The target was a sequence from UvrABC system protein B of a Lachnospiraceae bacterium, a protein of nucleotide excision repair. Its site was largely helical, with nonpolar side chains flanked by charged ones. All structures and binding outcomes here were computed, not measured.

Target sequence: MRDLIAVSKKVAAEELRMEKDQESMSKKELEKLIQDLTKQMKKAAAELNFEAAAELRDKLVELKKMLNDL

Starting design, a 91-residue helical minibinder and the first incumbent: SELEEEILEEARELAEEFKAFVLELYEKYAKNGRLSKESRELLLDIDDAFFEGLLKYVREEAKDGEDDVLDVVEELMKKLRAFVRKLIRAQ

A model of the two together, with the target as the first chain:
């Protein structure tokens, strides 16, 4: 009973977020995206691909600013 | 050899590109000249990632056993690590 209500609340929160523009991502989703892109930036640096690493760095800066505003 | 000198020259150029990248990363991540612990660890992780890639590149180009080439690359790595540590201690 309690678990079903918690799951239902989570699904509804996700749907509401999807109805907003992309800059209204949830804090957890933004943290995961930052984490994923940080791994990609490390990989690009390990591949000596500094163009790709710099693009990911700049995107990460924008995402971190968004996270800070939440 | 001429090949070895070309490999070392490219390694030095890659190291300079890396320094510029790391400096930009520091400048964009620092707040009021200060880095979070997470950002300091990121700079060190990125430095490690670059060294892994550079060593792989040099070993593939120098074909196993040019110890002198690897020694020069290792000194480059030590200088870059010192550079990263200096950025981290700027707070």
């Amino acid at each position: 009973m309690r678990d079903l209500i918690a799951v239902s609340k989570k699904v509804a929160a996700e749907e509401l977020r999807m109805e907003k523009d992309q800059e209204s991502m949830s804090k957890k989703e933004l943290e995961k995206l930052i984490q994923d892109l940080t791994k990609q930036m490390k990989k690009a640096a390990a591949e000596l691909n500094f163009e790709a690493a710099a693009e990911l760095r700049d995107k990460l800066v924008e995402l971190k600013k968004m996270l800070n505003d939440l | 050899s001429e090949l070895e000198e070309e490999i070392l020259e490219e390694a030095r150029e890659l190291a300079e590109e890396f320094k510029a990248f790391v400096l930009e990363l520091y400048e964009k991540y620092a707040k009021n000249g200060r880095l979070s612990k997470e950002s300091r660890e990121l700079l060190l992780d990125i430095d490690d990632a670059f060294f892994e890639g550079l060593l792989k590149y040099v070993r593939e180009e120098a074909k196993d056993g040019e110890d002198d080439v690897l020694d020069v690359v290792e000194e480059l790595m030590k200088k870059l690590r010192a550079f990263v540590r200096k950025l981290i201690r700027a707070q």

Each mutant was made from the incumbent, the best design so far, and compared with it. Residues are the binder's unless marked as the target's.

## Mutant 1

Leu14→Val + Tyr29→Met + Leu42→Thr + Ala49→Val changed residues that lay, respectively, against target Leu48, Val61 and Lys64, Met41 and Lys42, and Ala46. The set was predicted to be highly detrimental to binding. No reliable pose emerged, and no substitution could be singled out, although three introduced β-branched residues, which tend to suit helices poorly.

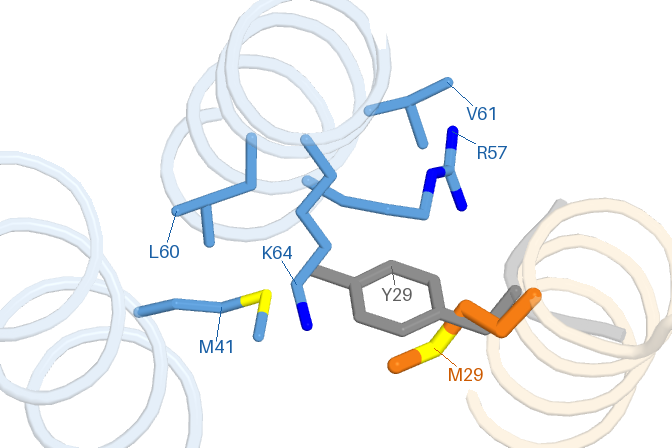
Tyr29→Met overlaid on the incumbent's pose near target Val61 and Lys64, with the old side chain gray, the new one orange and target residues blue. In every panel, a dashed line is a polar contact in that particular model; the description keeps to bonds found in a majority of the models.

## Mutant 2

Leu14→Phe replaced a first-helix residue resting on target Leu48. Predicted binding moved sharply upward, and the mutant became the incumbent. Phe14 kept the same partner, so its broader ring probably covered this nonpolar loop residue more fully.

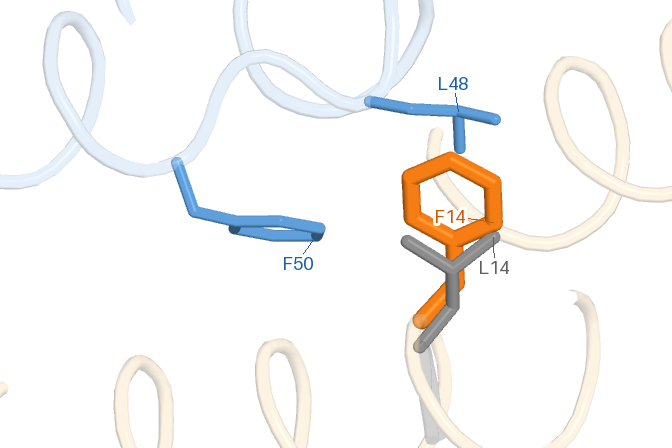
Leu14→Phe beside target Leu48 and Phe50.

## Mutant 3

In Phe14→Leu + Phe21→Leu + Leu42→Ile + Leu55→Glu, Phe14 had touched target Leu48, Phe21 target Met41, Phe50, Ala53, Ala54 and Arg57, and Leu42 target Met41 and Lys42. Leu55 had no stable target contact. The computed outcome was a heavy loss, without a credible pose. Removing two interface rings plausibly contributed.

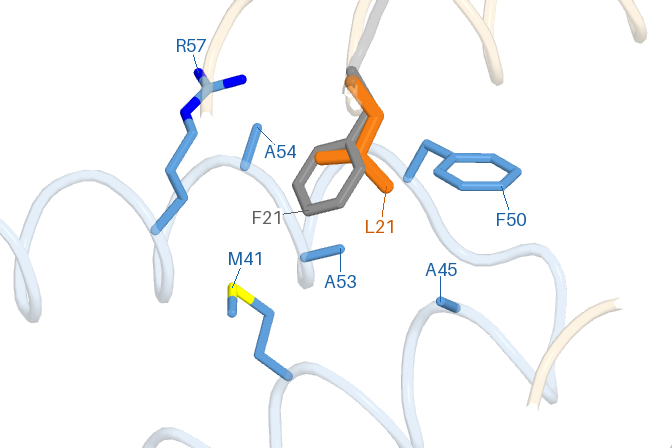
Phe21→Leu overlaid on the incumbent's pose near target Met41, Phe50 and Arg57.

## Mutant 4

Phe18→Ile + Phe21→Asp + Leu42→Ile + Phe50→Ile altered three rings that met target Phe50, along with the leucine on target Met41 and Lys42. This amounted to a severe downgrade in predicted binding. The complex could not be modelled with confidence, perhaps because aromatic packing was lost and a carboxylate faced a mostly nonpolar patch.

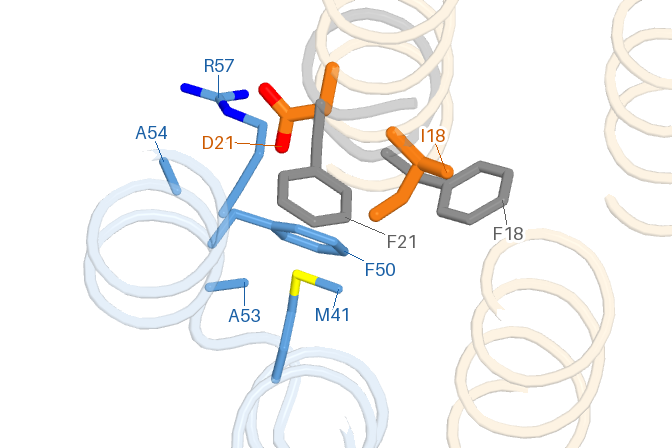
Phe21→Asp and Phe18→Ile overlaid on the incumbent's pose near target Phe50, Ala53 and Ala54.

## Mutant 5

Phe14→Leu + Phe21→Leu + Leu87→Val changed the rings on target Leu48 and the patch around target Phe50, plus a third-helix residue without lasting target contact. With these in place, the target was predicted to be engaged far worse. The pose was uncertain, and the loss of the two rings was again suspect.

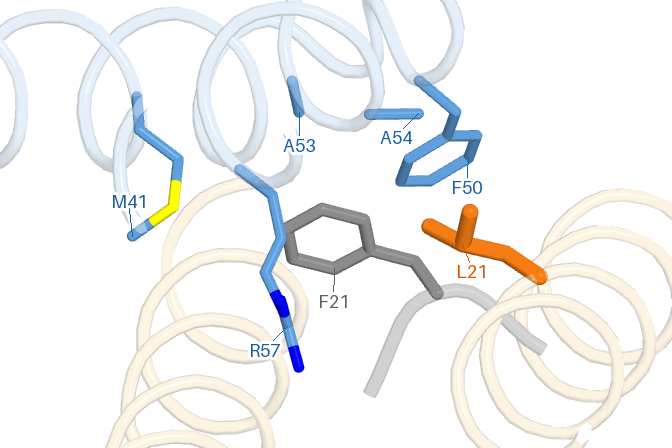
Phe21→Leu with target Met41, Phe50, Ala53, Ala54 and Arg57.

## Mutant 6

Phe21→Leu alone shortened the side chain spanning target Met41, Phe50, Ala53, Ala54 and Arg57. It was predicted to be strongly detrimental. No dependable pose remained, suggesting that, with these neighbors, leucine could not fill the ring's space.

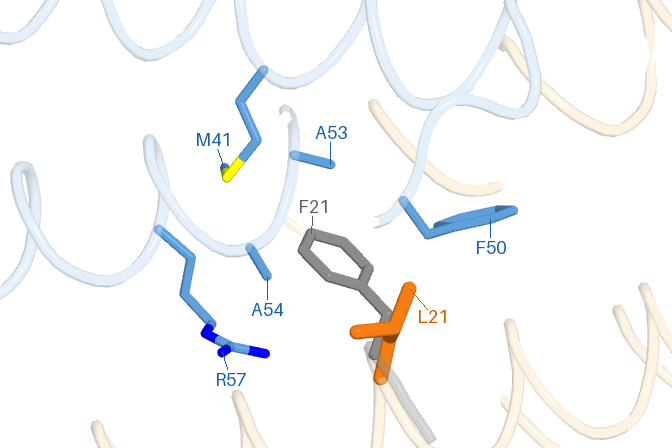
Phe21→Leu overlaid on the incumbent's pose near target Met41, Phe50 and Ala54.

## Mutant 7

In Phe18→Leu + Leu42→His + Asp45→Asn + Ala49→Asn, Phe18 had met target Phe50, Leu42 target Met41 and Lys42, and Ala49 target Ala46, while Asp45 formed a salt bridge with target Lys42. Predicted binding fell steeply. The binder found no convincing placement, possibly because it gave up both nonpolar packing and a charge pair.

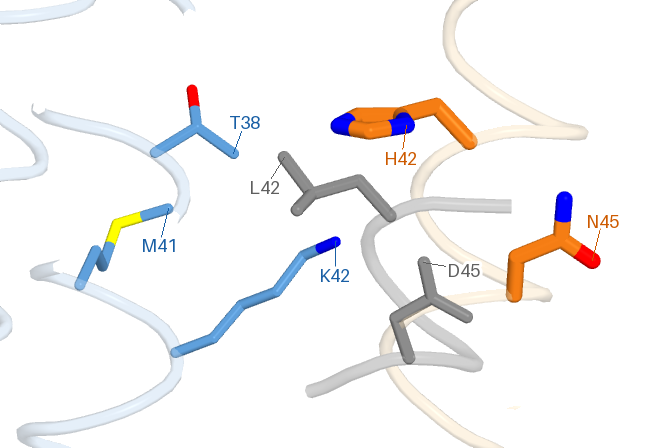
Leu42→His and Asp45→Asn overlaid on the incumbent's pose near target Thr38, Met41 and Lys42.

## Mutant 8

Phe21→Val replaced the ring lying between target Met41, Phe50 and Arg57. The modelled outcome was a large loss. There was no trustworthy pose, and valine, shorter still than leucine, presumably left the patch underfilled.

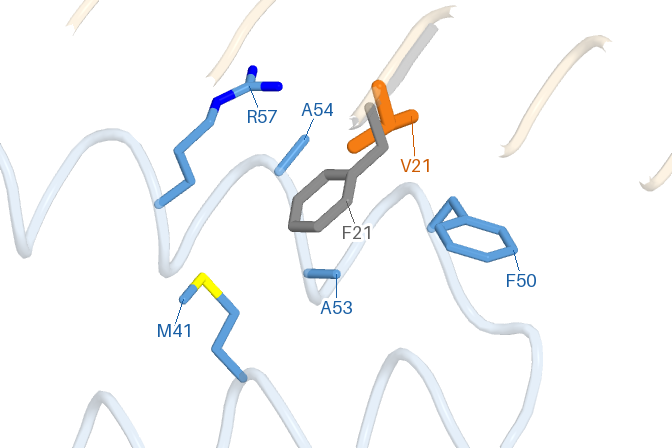
Phe21→Val overlaid on the incumbent's pose near target Met41, Phe50 and Arg57.

## Mutant 9

Leu42→Lys changed a second-helix residue nestled against target Met41 and Lys42. It counted as a major downgrade in predicted binding. The pose became unreliable, probably because a positive charge replaced nonpolar packing beside a target lysine.

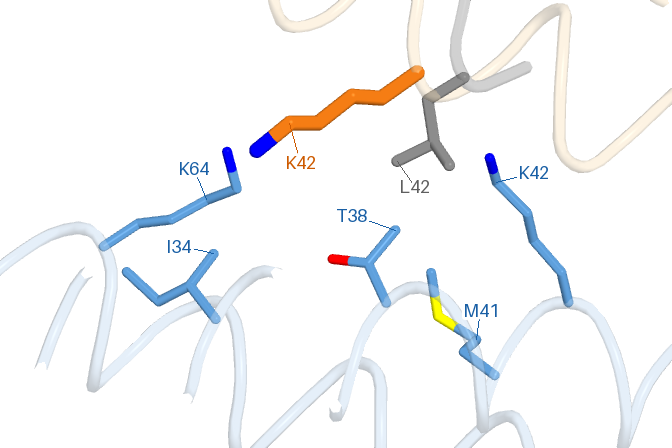
Leu42→Lys overlaid on the incumbent's pose near target Met41, Lys42 and Lys64.

## Mutant 10

In Glu17→Arg + Phe21→Leu + Leu42→Ile + Ile46→Leu, Glu17 had touched target Phe50, Phe21 the patch around it, and Leu42 target Met41 and Lys42. Ile46 only grazed target Met41, Lys42 and Ala45. The mutant was predicted to engage the target better and became the incumbent.

Arg17 and Leu21 lay against target Phe50, and Leu21 made a backbone hydrogen bond to target Arg57. Ile42 reached target Met41, Arg57, Leu60, Val61 and Lys64, while Leu46 settled on target Met41 and Arg57. Phe14 gained target Phe50 and Glu24 formed a salt bridge with target Arg57, although Lys28 now neared that like charge. Lys28, Tyr29 and Ala49 lost contact with target Val61, Lys64 and Ala46, respectively.

The second helix had apparently taken over packing on target Met41, which could explain why Leu21 was now tolerated. No single substitution could be credited.

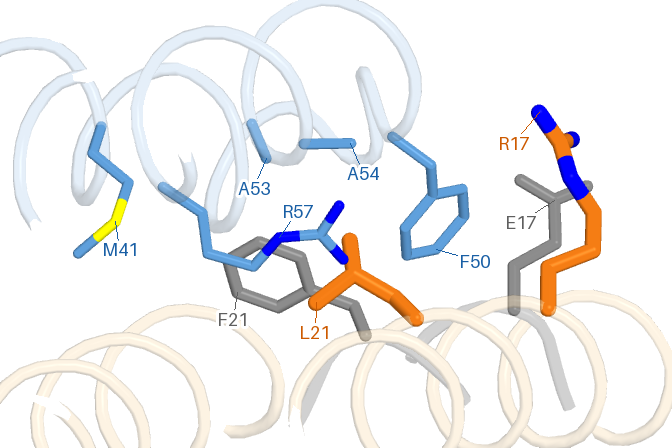
Phe21→Leu and Glu17→Arg near target Phe50, Ala54 and Arg57.

## Mutant 11

Tyr57→Trp enlarged a ring resting on target Leu48. It was predicted to be neutral for binding, and the incumbent stayed. Trp57 kept that contact, and its extra surface apparently added little.

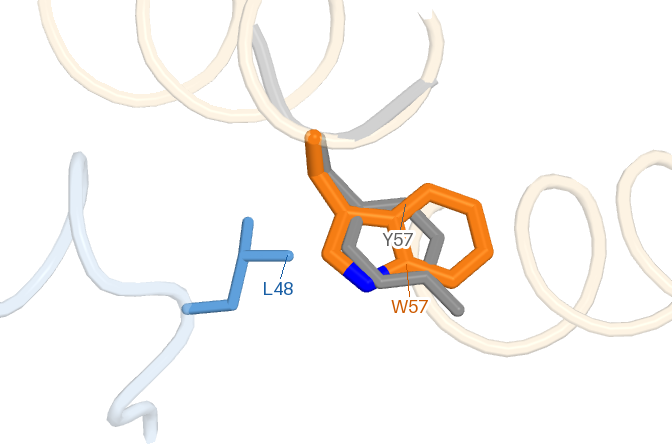
Tyr57→Trp beside target Leu48.

## Mutant 12

Lys56→Arg changed a residue with no persistent target contact. Predicted binding showed no clear movement, so it was not kept. Arg56 merely brushed target Ala46, and Leu21 picked up target Ala53, seemingly too little to matter.

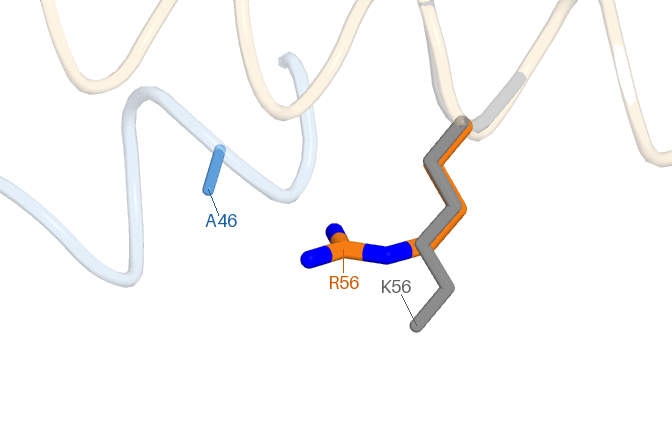
Lys56→Arg near target Ala46.

## Mutant 13

Glu24→Asp shortened a residue that both lay against target Arg57 and formed a salt bridge with it. The computed outcome was a wash, leaving the incumbent in place. Asp24 lost the packing but kept the bridge, suggesting that length mattered little here.

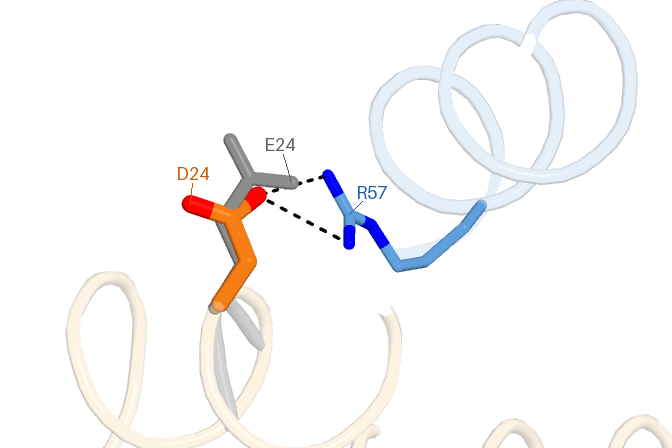
Glu24→Asp beside target Arg57.

## Mutant 14

In Glu24→Ile + Ser39→Leu + Asp45→Glu + Leu46→Val, Glu24 had paired with target Arg57, Ser39 skimmed target Val61, Asp45 touched target Lys42, and Leu46 covered target Met41 and Arg57. The set was a steep downgrade in predicted binding. With no secure pose, the lost salt bridge and shortened residue 46 remained only plausible causes.

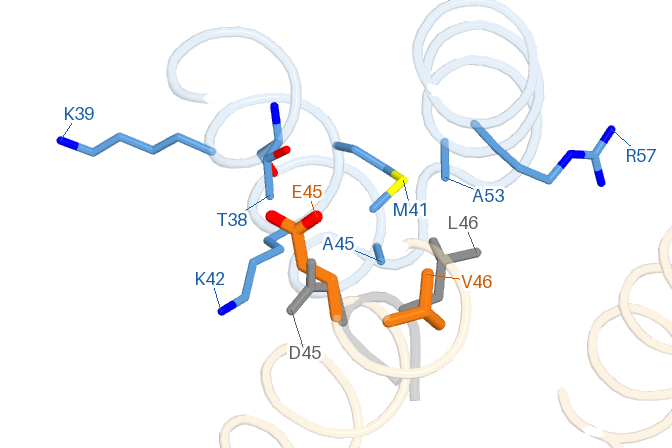
Asp45→Glu and Leu46→Val overlaid on the incumbent's pose near target Met41, Lys42 and Arg57.

## Mutant 15

Arg17→Phe + Phe18→Val + Ile42→Trp + Gly53→Trp changed two residues on target Phe50, the isoleucine between target Met41 and Val61, and a glycine grazing target Ala46 and Leu48. Modelled engagement was far worse. No firm pose was found, perhaps because the tryptophans crowded the interface.

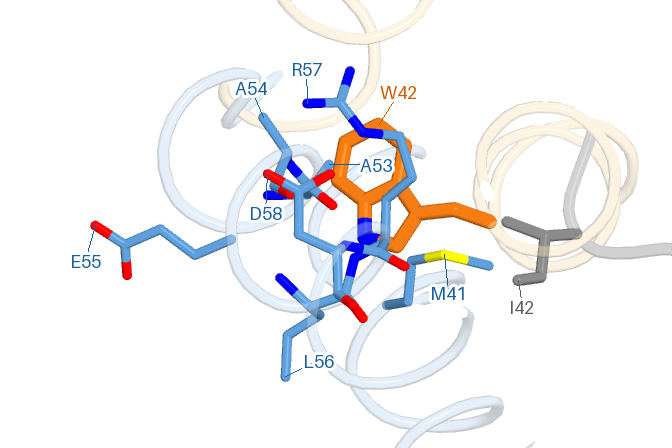
Ile42→Trp overlaid on the incumbent's pose near target Met41, Ala53 and Arg57.

## Mutant 16

Phe18→Leu + Leu21→Gly + Tyr57→Phe trimmed two side chains on target Phe50 and one on target Leu48. The set was predicted to be very detrimental. The pose was in doubt, and glycine may have both left a cavity and loosened the helix.

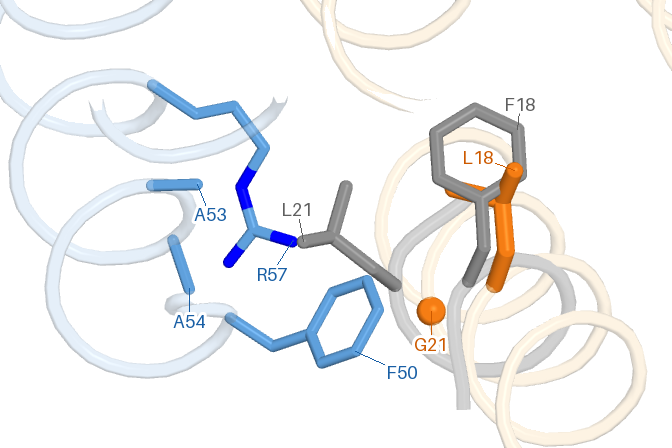
Leu21→Gly and Phe18→Leu overlaid on the incumbent's pose near target Phe50, Ala54 and Arg57.

## Mutant 17

In Glu24→Asp + Glu38→Asp + Ser39→Asn, Glu24 had paired with target Arg57, Glu38 lay against target Lys64, and Ser39 skimmed target Val61. Predicted binding moved upward, making this the incumbent. Asp24 kept its salt bridge, Asp38 stayed on target Lys64 and added a hydrogen bond to target Asn68, and Asn39 rested on target Val61. Since Glu24→Asp alone had been neutral, the gain probably came from one or both of the others.

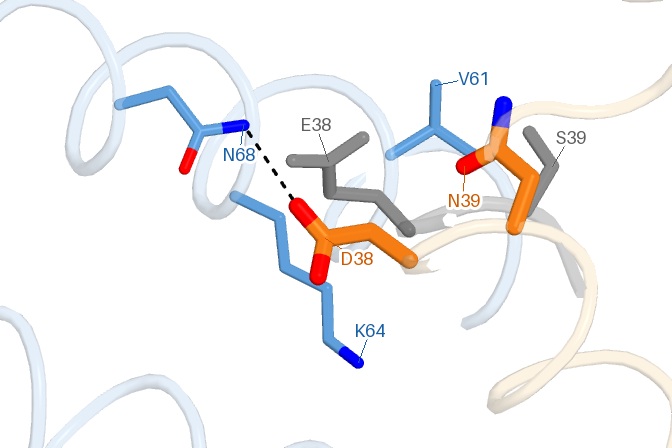
Glu38→Asp and Ser39→Asn near target Val61, Lys64 and Asn68.

## What the predictions favored

Mutant 17 was the best overall, with a confidently modelled interface and predicted binding far better than the start's. It carried the substitutions of mutants 2, 10 and 17.

Final design: SELEEEILEEAREFAERFKALVLDLYEKYAKNGRLSKDNREILLDLDDAFFEGLLKYVREEAKDGEDDVLDVVEELMKKLRAFVRKLIRAQ

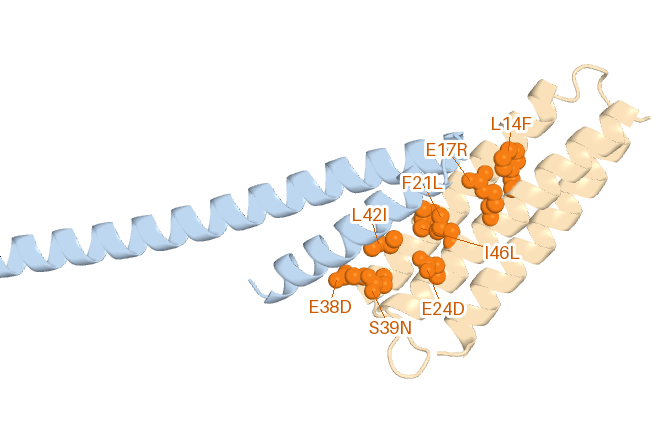
The whole final complex, with the target pale blue, the binder pale orange and side chains differing from the start as orange spheres.

The predictions favored aromatic cover over target Leu48 and Phe50. Phe14 was the only individually demonstrated gain, and it sat alongside Phe18, Phe50 and Tyr57, for which tryptophan served about equally. Medium-sized aliphatic residues at 42 and 46 suited the surface around target Met41 and Arg57. Position 21 called for phenylalanine unless its neighbors changed too, with leucine succeeding only alongside Arg17, Ile42 and Leu46.

At the rim, the favored design paired Asp24, Glu41 and Asp45 with target Arg57, Lys64 and Lys42, respectively, and Lys28 with target Asp58. Short polar residues at 38 and 39 met target Asn68 and Val61.

The predictions argued against shrinking residue 21 on its own or placing lysine at 42. Less directly, since these changes came in groups, they disfavored stripping several rings, removing rim carboxylates and forcing tryptophans into positions 42 and 53.